# A helical minibinder against a halobacterial zinc finger protein

The starting design was a 65-residue minibinder that laid its first and third helices against the small CPxCG-related zinc finger protein of Halobacteria. All structures and effects here were computed rather than measured, with each effect judged by how a predicted interface scored.

Target sequence: MPDDGDAELAKKPRAGVVTCPSCDLHVAVAEPNDAVELYRRHANVTGHDVEWERVAFGAEAESDDVKEALIELGEDHPDGVELGRLAAALTDNGVAIGETLDAVRDLRMSGEIYEPRDDHVLAV

Starting binder sequence: SSSSYGDWPRVYDIAEALAREYGKGISEDEIEKLIESAAKKYGLNDSEKKFFKLLFKEYAKLFNQ

Computed backbone of the complex, before any changes:
């Protein structure tokens, strides 16, 4: 039976909750990019994906296209949009964190976006 | 870049370390005993215990391929 582990984590600052559709992963993270770091570690160990279940920060975009969503978010983030925030904006459109990161990698390789600092992106 | 986390990296760190040390040839019964011992030693709640078991097994497979 789940206990008050989630209640204990709620006492700390947190950006939201991530889950895995393939296992019982249910983790509160402190910052948007903690979700990216967790995804990388979880995928490396298990091969599983990770999804935002709950988000406690501004991450709204009209588009379901990753580059278009990044352009929308970039208006409010001139020094770079966290990858975790970008992924969260796409969660309601059914885009998992891994899918967002794959699209970001492809867009970087094509020169359409760049990374002004670690795990933050902007459109060219 | 690294950011401040809650306790989630701790469960991965513990599972990785224990799988590296004890993961070779470990039986299911020994895994259950290890999980209970780790939970007591490191203060894992019930959901962390379930997750630790999954991670331990995955790390053990990763290290002993």
């Amino acid at each position: 039976m789940p206990d008050d582990g989630d209640a204990e984590l709620a006492k700390k600052p947190r950006a939201g909750v991530v889950t895995c559709p393939s296992c019982d992963l249910h983790v509160a993270v402190a910052e948007p990019n903690d979700a990216v770091e967790l995804y990388r570690r979880h995928a490396n160990v298990t091969g599983h994906d990770v999804e935002w279940e709950r988000v406690a920060f501004g991450a709204e975009a009209e588009s379901d296209d990753v580059k278009e969503a990044l352009i929308e978010l970039g208006e409010d983030h001139p020094d770079g949009v966290e990858l975790g925030r970008l992924a969260a904006a796409l969660t309601d459109n059914g885009v998992a964190i891994g899918e967002t990161l794959d699209a970001v990698r492809d867009l970087r390789m094509s020169g359409e976006i760049y990374e002004p600092r670690d795990d933050h992106v902007l459109a060219v | 870049s690294s950011s401040s986390y809650g306790d989630w990296p701790r469960v991965y760190d513990i599972a990785e370390a224990l799988a590296r040390e004890y993961g070779k040839g470990i039986s299911e019964d020994e895994i259950e005993k290890l999980i209970e011992s780790a939970a007591k030693k490191y203060g894992l709640n019930d959901s962390e215990k379930k997750f630790f078991k999954l991670l331990f097994k995955e790390y053990a497979k990763l290290f002993n391929q």

On binder helix 1, Trp8 rested against target Val27, Glu37 and Leu38. Binder Tyr12 lay against target Arg41 and His42, hydrogen-bonding to the histidine, while binder Asp13 and Glu16 formed salt bridges with the arginine.

On binder helix 3, Phe51 met target Leu25 and His42, Leu54 touched target Cys23, and Glu58 leaned on target Thr46. Binder Tyr59 covered target Val45 and hydrogen-bonded to target Arg41.

Each round made one substitution in the parent, meaning the best binder up to that point.

## Round 1: Ser2→Ile

Ser2→Ile ranked better and became the parent. Neither side chain at this loop position held a steady contact with the target. The pose shifted, however, bringing binder Tyr12 against target Val45, binder Lys50 against target Asp24, and binder Phe51 against target Cys23. The benefit was therefore probably indirect.

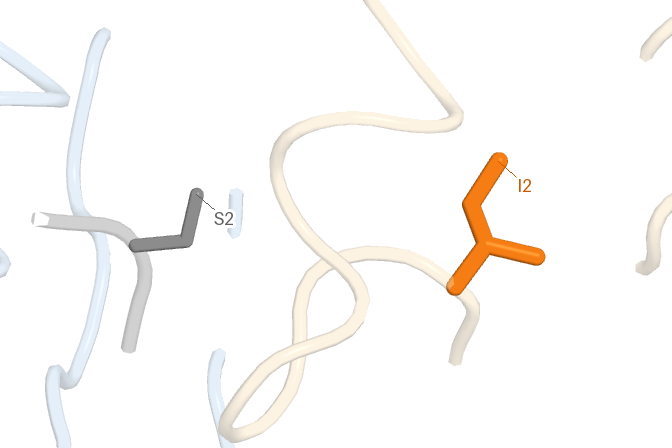
Ser2→Ile, with the old binder laid onto the new pose, the old side chain gray and the new one orange; target residues, blue in close-ups, are too distant to appear. The close-ups each come from a single predicted structure, whose polar contacts are dashed; the discussion ignores those that don't recur across predictions.

## Round 2: Leu55→Tyr

Leu55→Tyr ranked about level with the parent and was not kept. On helix 3, leucine had only grazed target Val45 and Thr46, whereas the larger ring settled against both and reached target His42. Meanwhile, binder Phe51 left that histidine, and binder Lys50 lost its packing and salt bridge with target Asp24. The gains and losses may have cancelled.

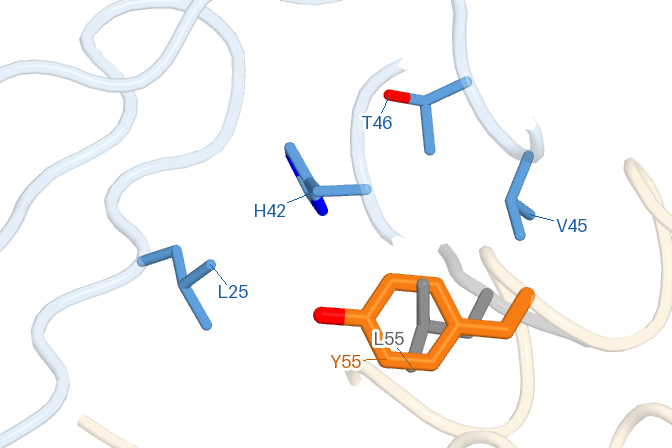
Leu55→Tyr beside target Leu25, His42, Val45 and Thr46.

## Round 3: Leu62→Gln

Leu62→Gln was computed to be neutral, so the parent stood. This helix 3 leucine had rested on target Val45, and the glutamine amide instead hydrogen-bonded to the backbone of target Asn44 and Val45. A polar contact apparently served about as well as a nonpolar one.

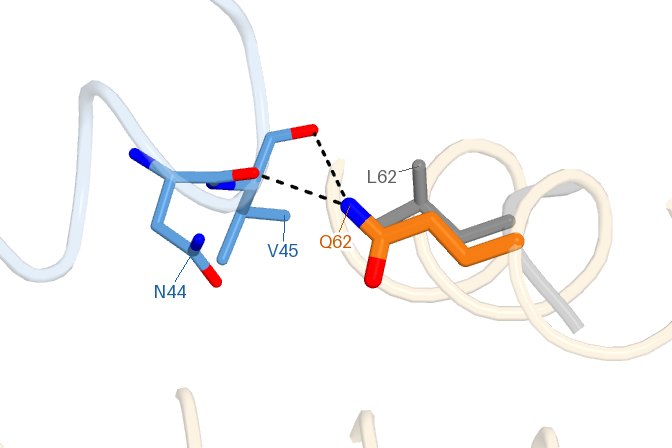
Leu62→Gln with target Asn44 and Val45.

## Round 4: Tyr12→Lys

Tyr12→Lys brought a large predicted loss and was discarded. From helix 1, tyrosine had lain against target Leu38, Arg41, His42 and Val45, with a hydrogen bond to the histidine. The lysine variant could not be placed reliably. Removing the broad ring and its hydroxyl was a likely cause, perhaps compounded by a positive charge near target Arg41.

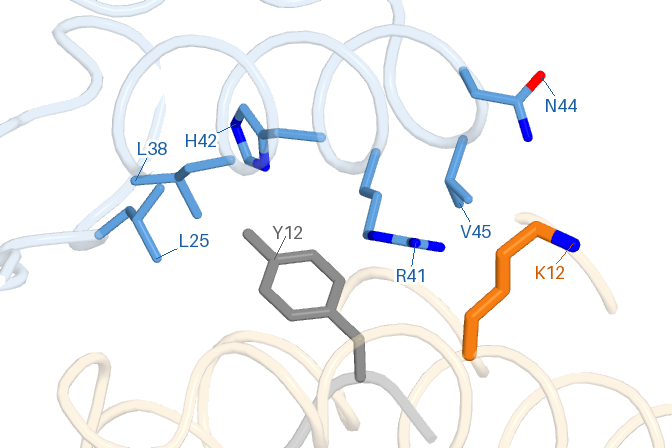
Tyr12→Lys among target Leu25, Leu38, Arg41, His42, Asn44 and Val45.

## Round 5: Tyr59→Trp

Tyr59→Trp ranked far worse than the parent. Tryptophan still covered target Val45 but lacked tyrosine's hydrogen bond to target Arg41. In the shifted pose, the backbone of binder Pro9 bonded to that arginine, while salt bridges broke between binder Glu16 and target Arg41 and between binder Lys50 and target Asp24. Aromatic bulk alone seemed insufficient here.

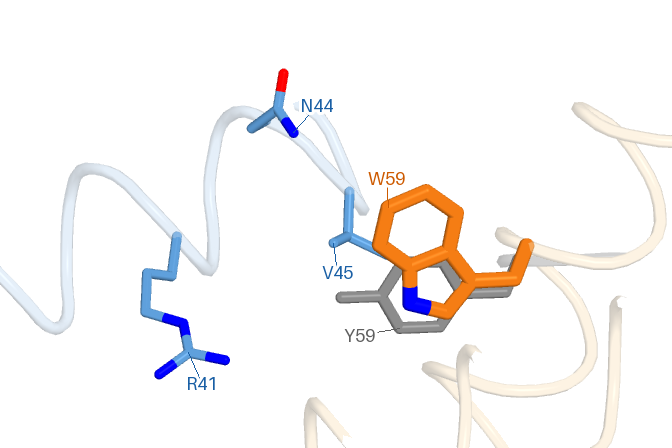
Tyr59→Trp near target Arg41, Asn44 and Val45.

## Round 6: Asp13→Trp

Asp13→Trp was computed to be strongly unfavorable. The helix 1 salt bridge to target Arg41 gave way to a ring lying against the arginine. Binder Glu16 and Tyr59 also lost their polar links to it, and binder Lys50 stopped packing against target Asp24. A new contact between binder Ile2 and target Val27 did not compensate, suggesting that the arginine's polar partners worked as a network.

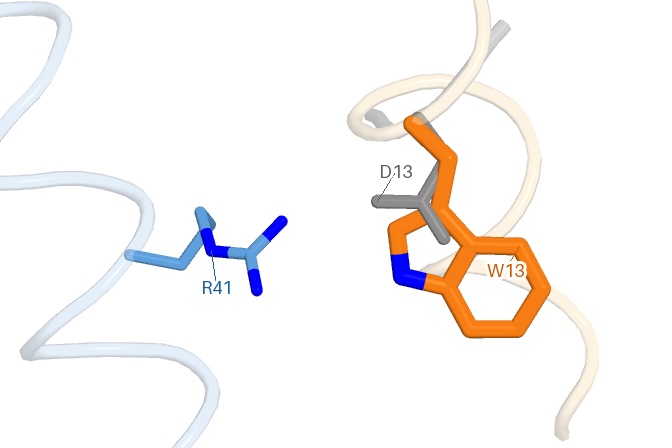
Asp13→Trp next to target Arg41.

## Round 7: Ser1→His

Ser1→His left the ranking essentially unchanged and was not adopted. Neither residue engaged the target steadily, as might be expected at the loose end of a chain.

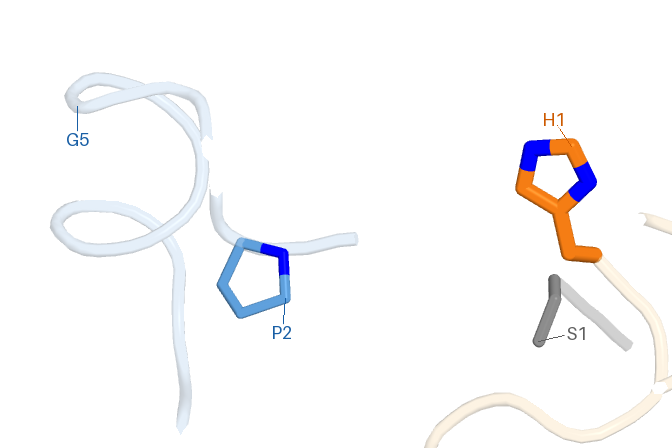
Ser1→His with target Pro2 and Gly5.

## Round 8: Tyr12→Phe

Tyr12→Phe was far inferior by the score. Phenylalanine, which is tyrosine without its hydroxyl, stayed against target Leu38, Arg41 and His42 but lost the hydrogen bond and the contact with target Val45.

The pose also moved. Binder Trp8 left target Arg41 and binder Lys50 left target Asp24, while the backbone of binder Pro9 bonded to the arginine and binder Phe51 reached target Val27. The hydroxyl probably helped hold the binder in register.

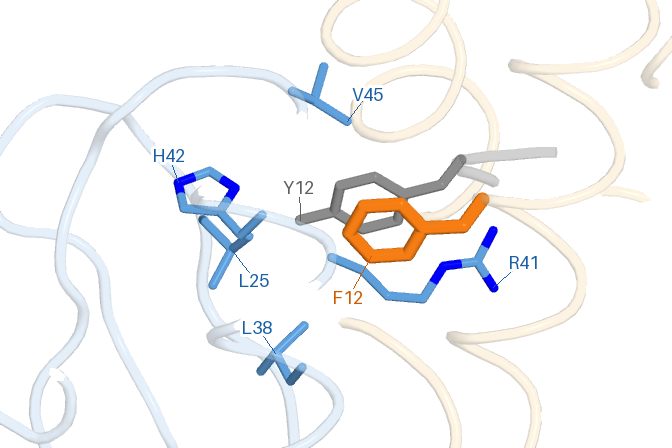
Tyr12→Phe among target Leu25, Leu38, Arg41, His42 and Val45.

## Round 9: Lys50→Asp

Lys50→Asp produced no clear predicted gain or loss, and lysine was retained. On helix 3, it had leaned on target Asp24 and formed a salt bridge, whereas aspartate put like charges close together. Tolerance of this reversal suggested that the pair contributed little, perhaps because water screens exposed charges.

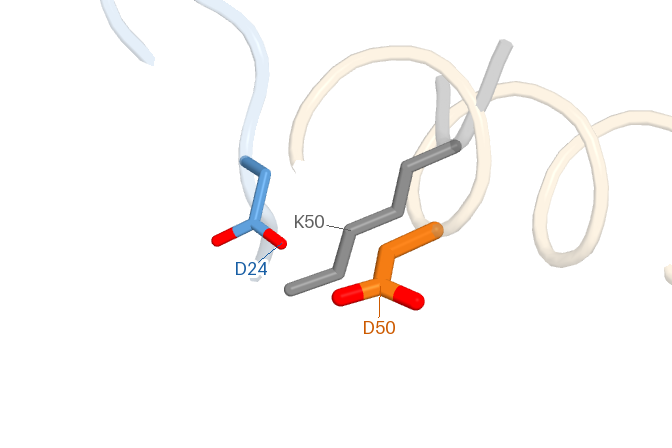
Lys50→Asp beside target Asp24.

## Round 10: Tyr5→Phe

Tyr5→Phe was computed to be favorable and joined Ile2 in the new parent. The loop tyrosine had touched target Arg14, but phenylalanine made no lasting target contact, and the pose shifted. The contacts did not explain the gain.

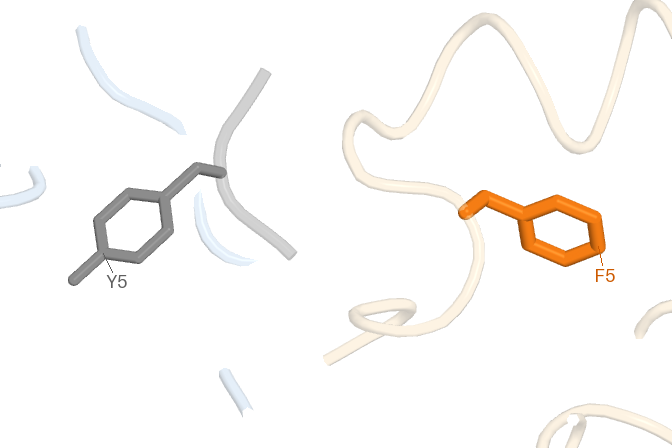
Tyr5→Phe, with the old binder laid onto the new pose and no target residue near enough to draw.

## Round 11: Tyr12→Asp

Tyr12→Asp ranked far worse than the new parent. No dependable pose emerged once the tyrosine was gone. Aspartate was presumably too short and polar to span the target helix from Leu38 to Val45, even though its charge might have suited target Arg41.

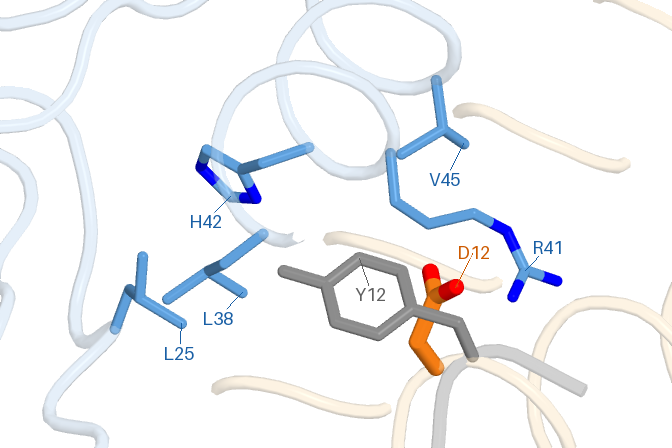
Tyr12→Asp, with the variant laid onto the parent's pose beside target Leu25, Leu38, Arg41, His42 and Val45.

## Round 12: Leu54→Phe

Leu54→Phe scored on a par with the parent and was set aside. The ring kept this helix 3 position's contact with target Cys23 and added target Thr46. However, binder Phe51 lost the cysteine and binder Glu58 lost target Val45, so the extra bulk seemed mainly to redistribute the packing.

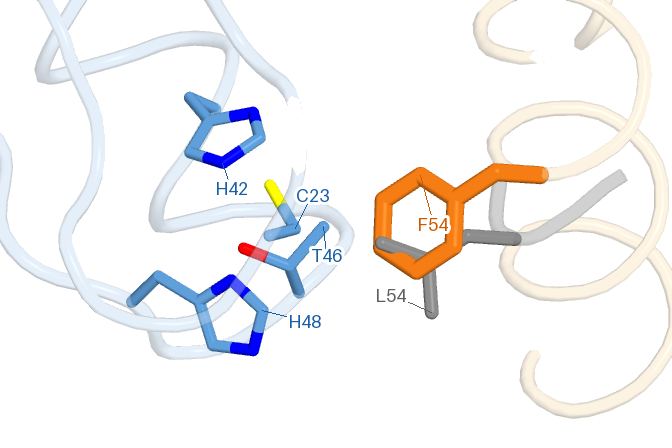
Leu54→Phe with target Cys23, His42, Thr46 and His48.

## Round 13: Pro9→Met

For Pro9→Met, the predicted loss was large. Proline on helix 1 had only brushed target Arg41, while methionine pressed against it and target Glu37. As the pose changed, binder Phe5 found target Val29, Asp34 and Glu37, but binder Trp8 came away from target Glu37, Leu38 and Arg41. The longer side chain may have displaced the tryptophan from a more valuable position.

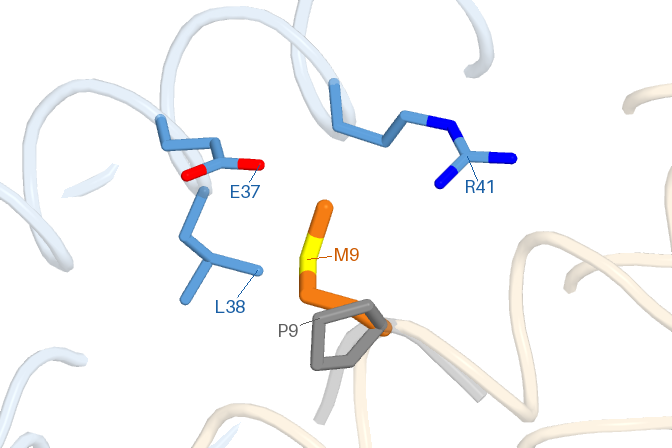
Pro9→Met near target Glu37, Leu38 and Arg41.

## Round 14: Tyr59→Asp

Tyr59→Asp was computed to be highly unfavorable. Tyrosine had linked target Arg41 and Val45 through a hydrogen bond and packing, whereas aspartate held on to neither. The pose moved, and binder Glu58 also lost the valine. Together with the tryptophan result, this suggested a need for both reach and a well-placed polar tip.

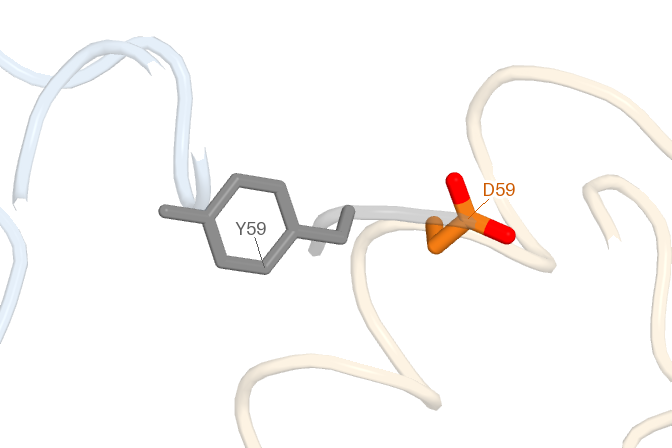
Tyr59→Asp, with the old binder laid onto the new pose and no target residue within drawing range.

## Round 15: Glu58→Trp

Glu58→Trp ranked far below the parent. Glutamate on helix 3 had lain against target Val45 and Thr46, a reminder that charged side chains can also pack through their methylene groups. Tryptophan kept only the threonine contact in an altered pose, possibly because its rigid ring fitted poorly at this end of the target helix.

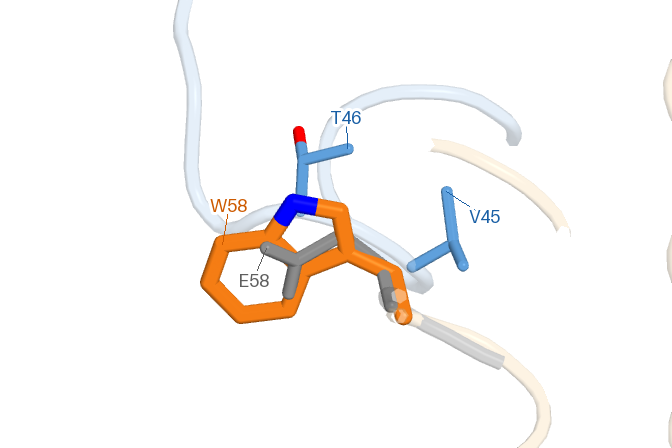
Glu58→Trp beside target Val45 and Thr46.

## Round 16: Phe51→Trp

Phe51→Trp was inferior by the score. Phenylalanine had nestled between target His42 and the target loop residues Cys23, Asp24 and Leu25. Of these, tryptophan kept only Leu25, adding target Val27 as the binder shifted. The larger ring was probably too bulky for the original space.

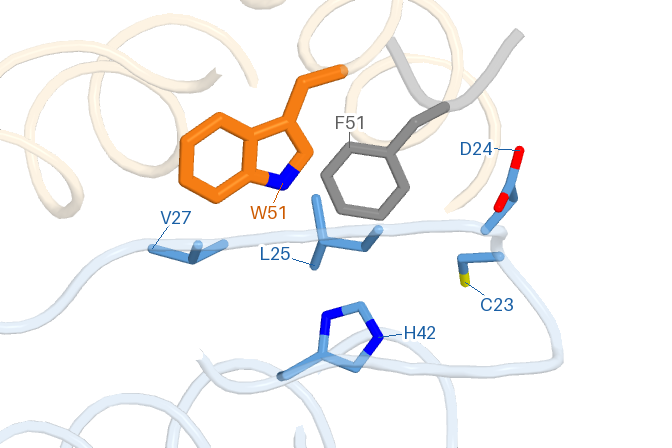
Phe51→Trp among target Cys23, Asp24, Leu25, Val27 and His42.

## Round 17: Glu58→Asp

Glu58→Asp gave a large predicted loss. Where glutamate had rested on target Val45 and Thr46, the variant yielded no trustworthy placement. Aspartate keeps the charge but is one methylene shorter, so reach may have mattered, as may its weaker tendency to form a helix. Since tryptophan also fared badly, neither charge nor size alone seemed enough.

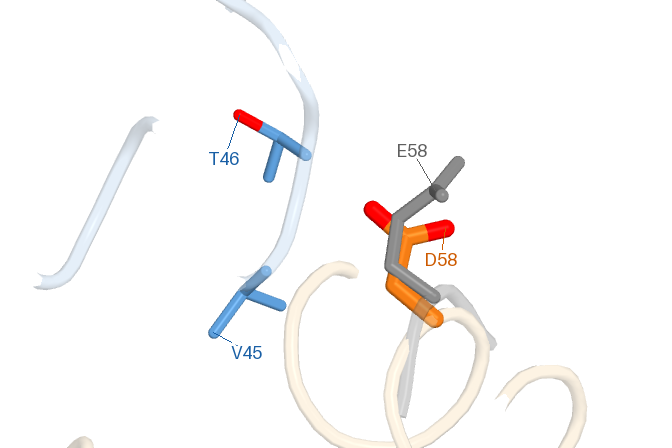
Glu58→Asp with target Val45 and Thr46.

## Round 18: Tyr12→Phe

Tyr12→Phe, now made in the parent carrying Phe5, again ranked far worse. The ring remained against target Leu38, Arg41 and His42, without the hydrogen bond to the histidine or the contact with target Val45. This time the loss came with no notable rearrangement, strengthening the inference that the hydroxyl itself mattered.

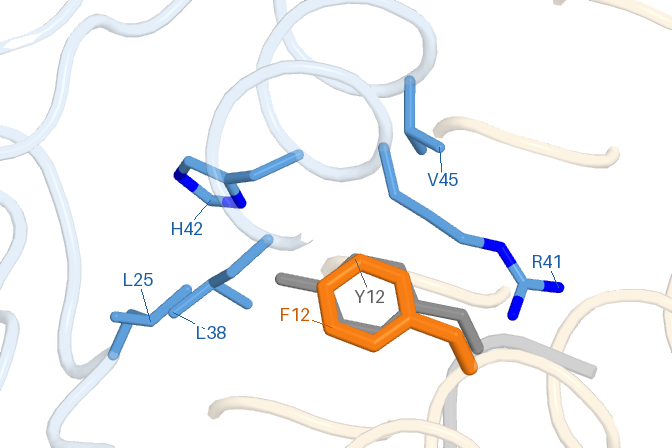
Tyr12→Phe beside target Leu25, Leu38, Arg41, His42 and Val45.

## Round 19: Phe51→Met

Phe51→Met ranked about the same as the parent, which stayed in place. Methionine kept target Leu25 but gave up target Cys23, Asp24 and His42, and in the shifted pose binder Tyr12 lost target Leu38. The thinner contacts did not explain the tie, though a flexible nonpolar chain may have been easier to accommodate than tryptophan.

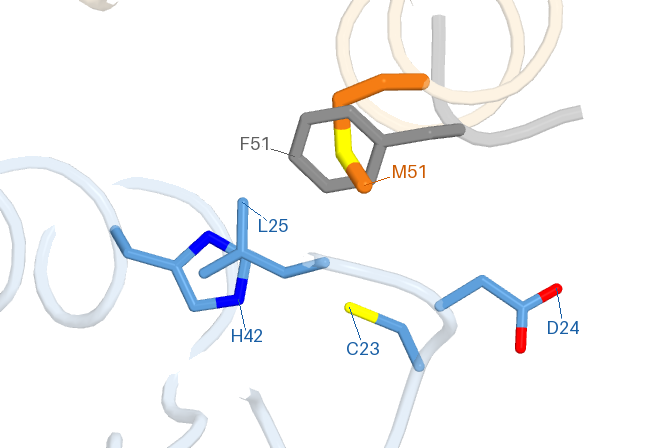
Phe51→Met with target Cys23, Asp24, Leu25 and His42.

## The final design

The best design carried Ser2→Ile and Tyr5→Phe. It ranked far better than the start, and its interface was predicted with confidence. Both substitutions made the N-terminal loop more hydrophobic and shifted the pose, yet neither new side chain touched the target steadily.

Final binder sequence: SISSFGDWPRVYDIAEALAREYGKGISEDEIEKLIESAAKKYGLNDSEKKFFKLLFKEYAKLFNQ

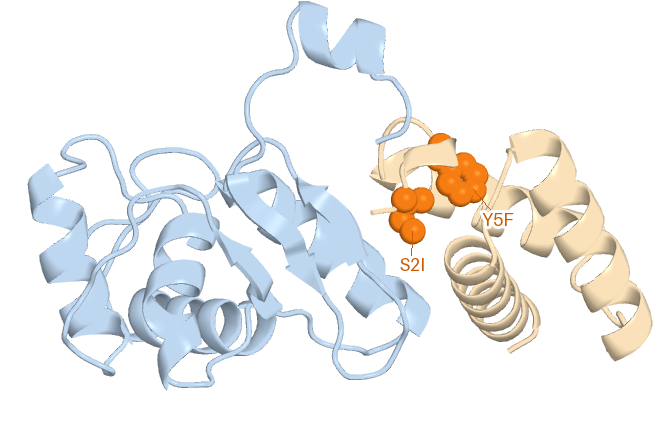
The whole final complex, with the target pale blue, the binder pale orange and the side chains that differ from the start as orange spheres.

## What this target wants from a binder

The predictions favored a binder gripping the target helix from Glu37 to Thr46. Binder positions 12 and 59 both called for tyrosine, apparently because it combined ring packing with a hydrogen bond, to target His42 and Arg41 respectively. The favored pose also paired that arginine with acidic side chains at binder positions 13 and 16 and set binder Trp8 alongside it, although positions 8 and 16 were never varied. Binder position 58 preferred glutamate against target Val45 and Thr46.

Toward the target loop around Leu25, binder position 51 suited a moderately sized nonpolar residue, either phenylalanine or methionine. Binder positions 1, 50, 54, 55 and 62 each tolerated the one alternative tried, while isoleucine at 2 and phenylalanine at 5 seemed to help indirectly.

The predictions disfavored replacing either interface tyrosine, shortening binder Glu58, putting methionine at binder position 9, or introducing tryptophan at binder positions 13, 51, 58 or 59. For predicted binding, preserving the fit and polar bonds around target Arg41 and His42 counted for more than adding bulk at the interface.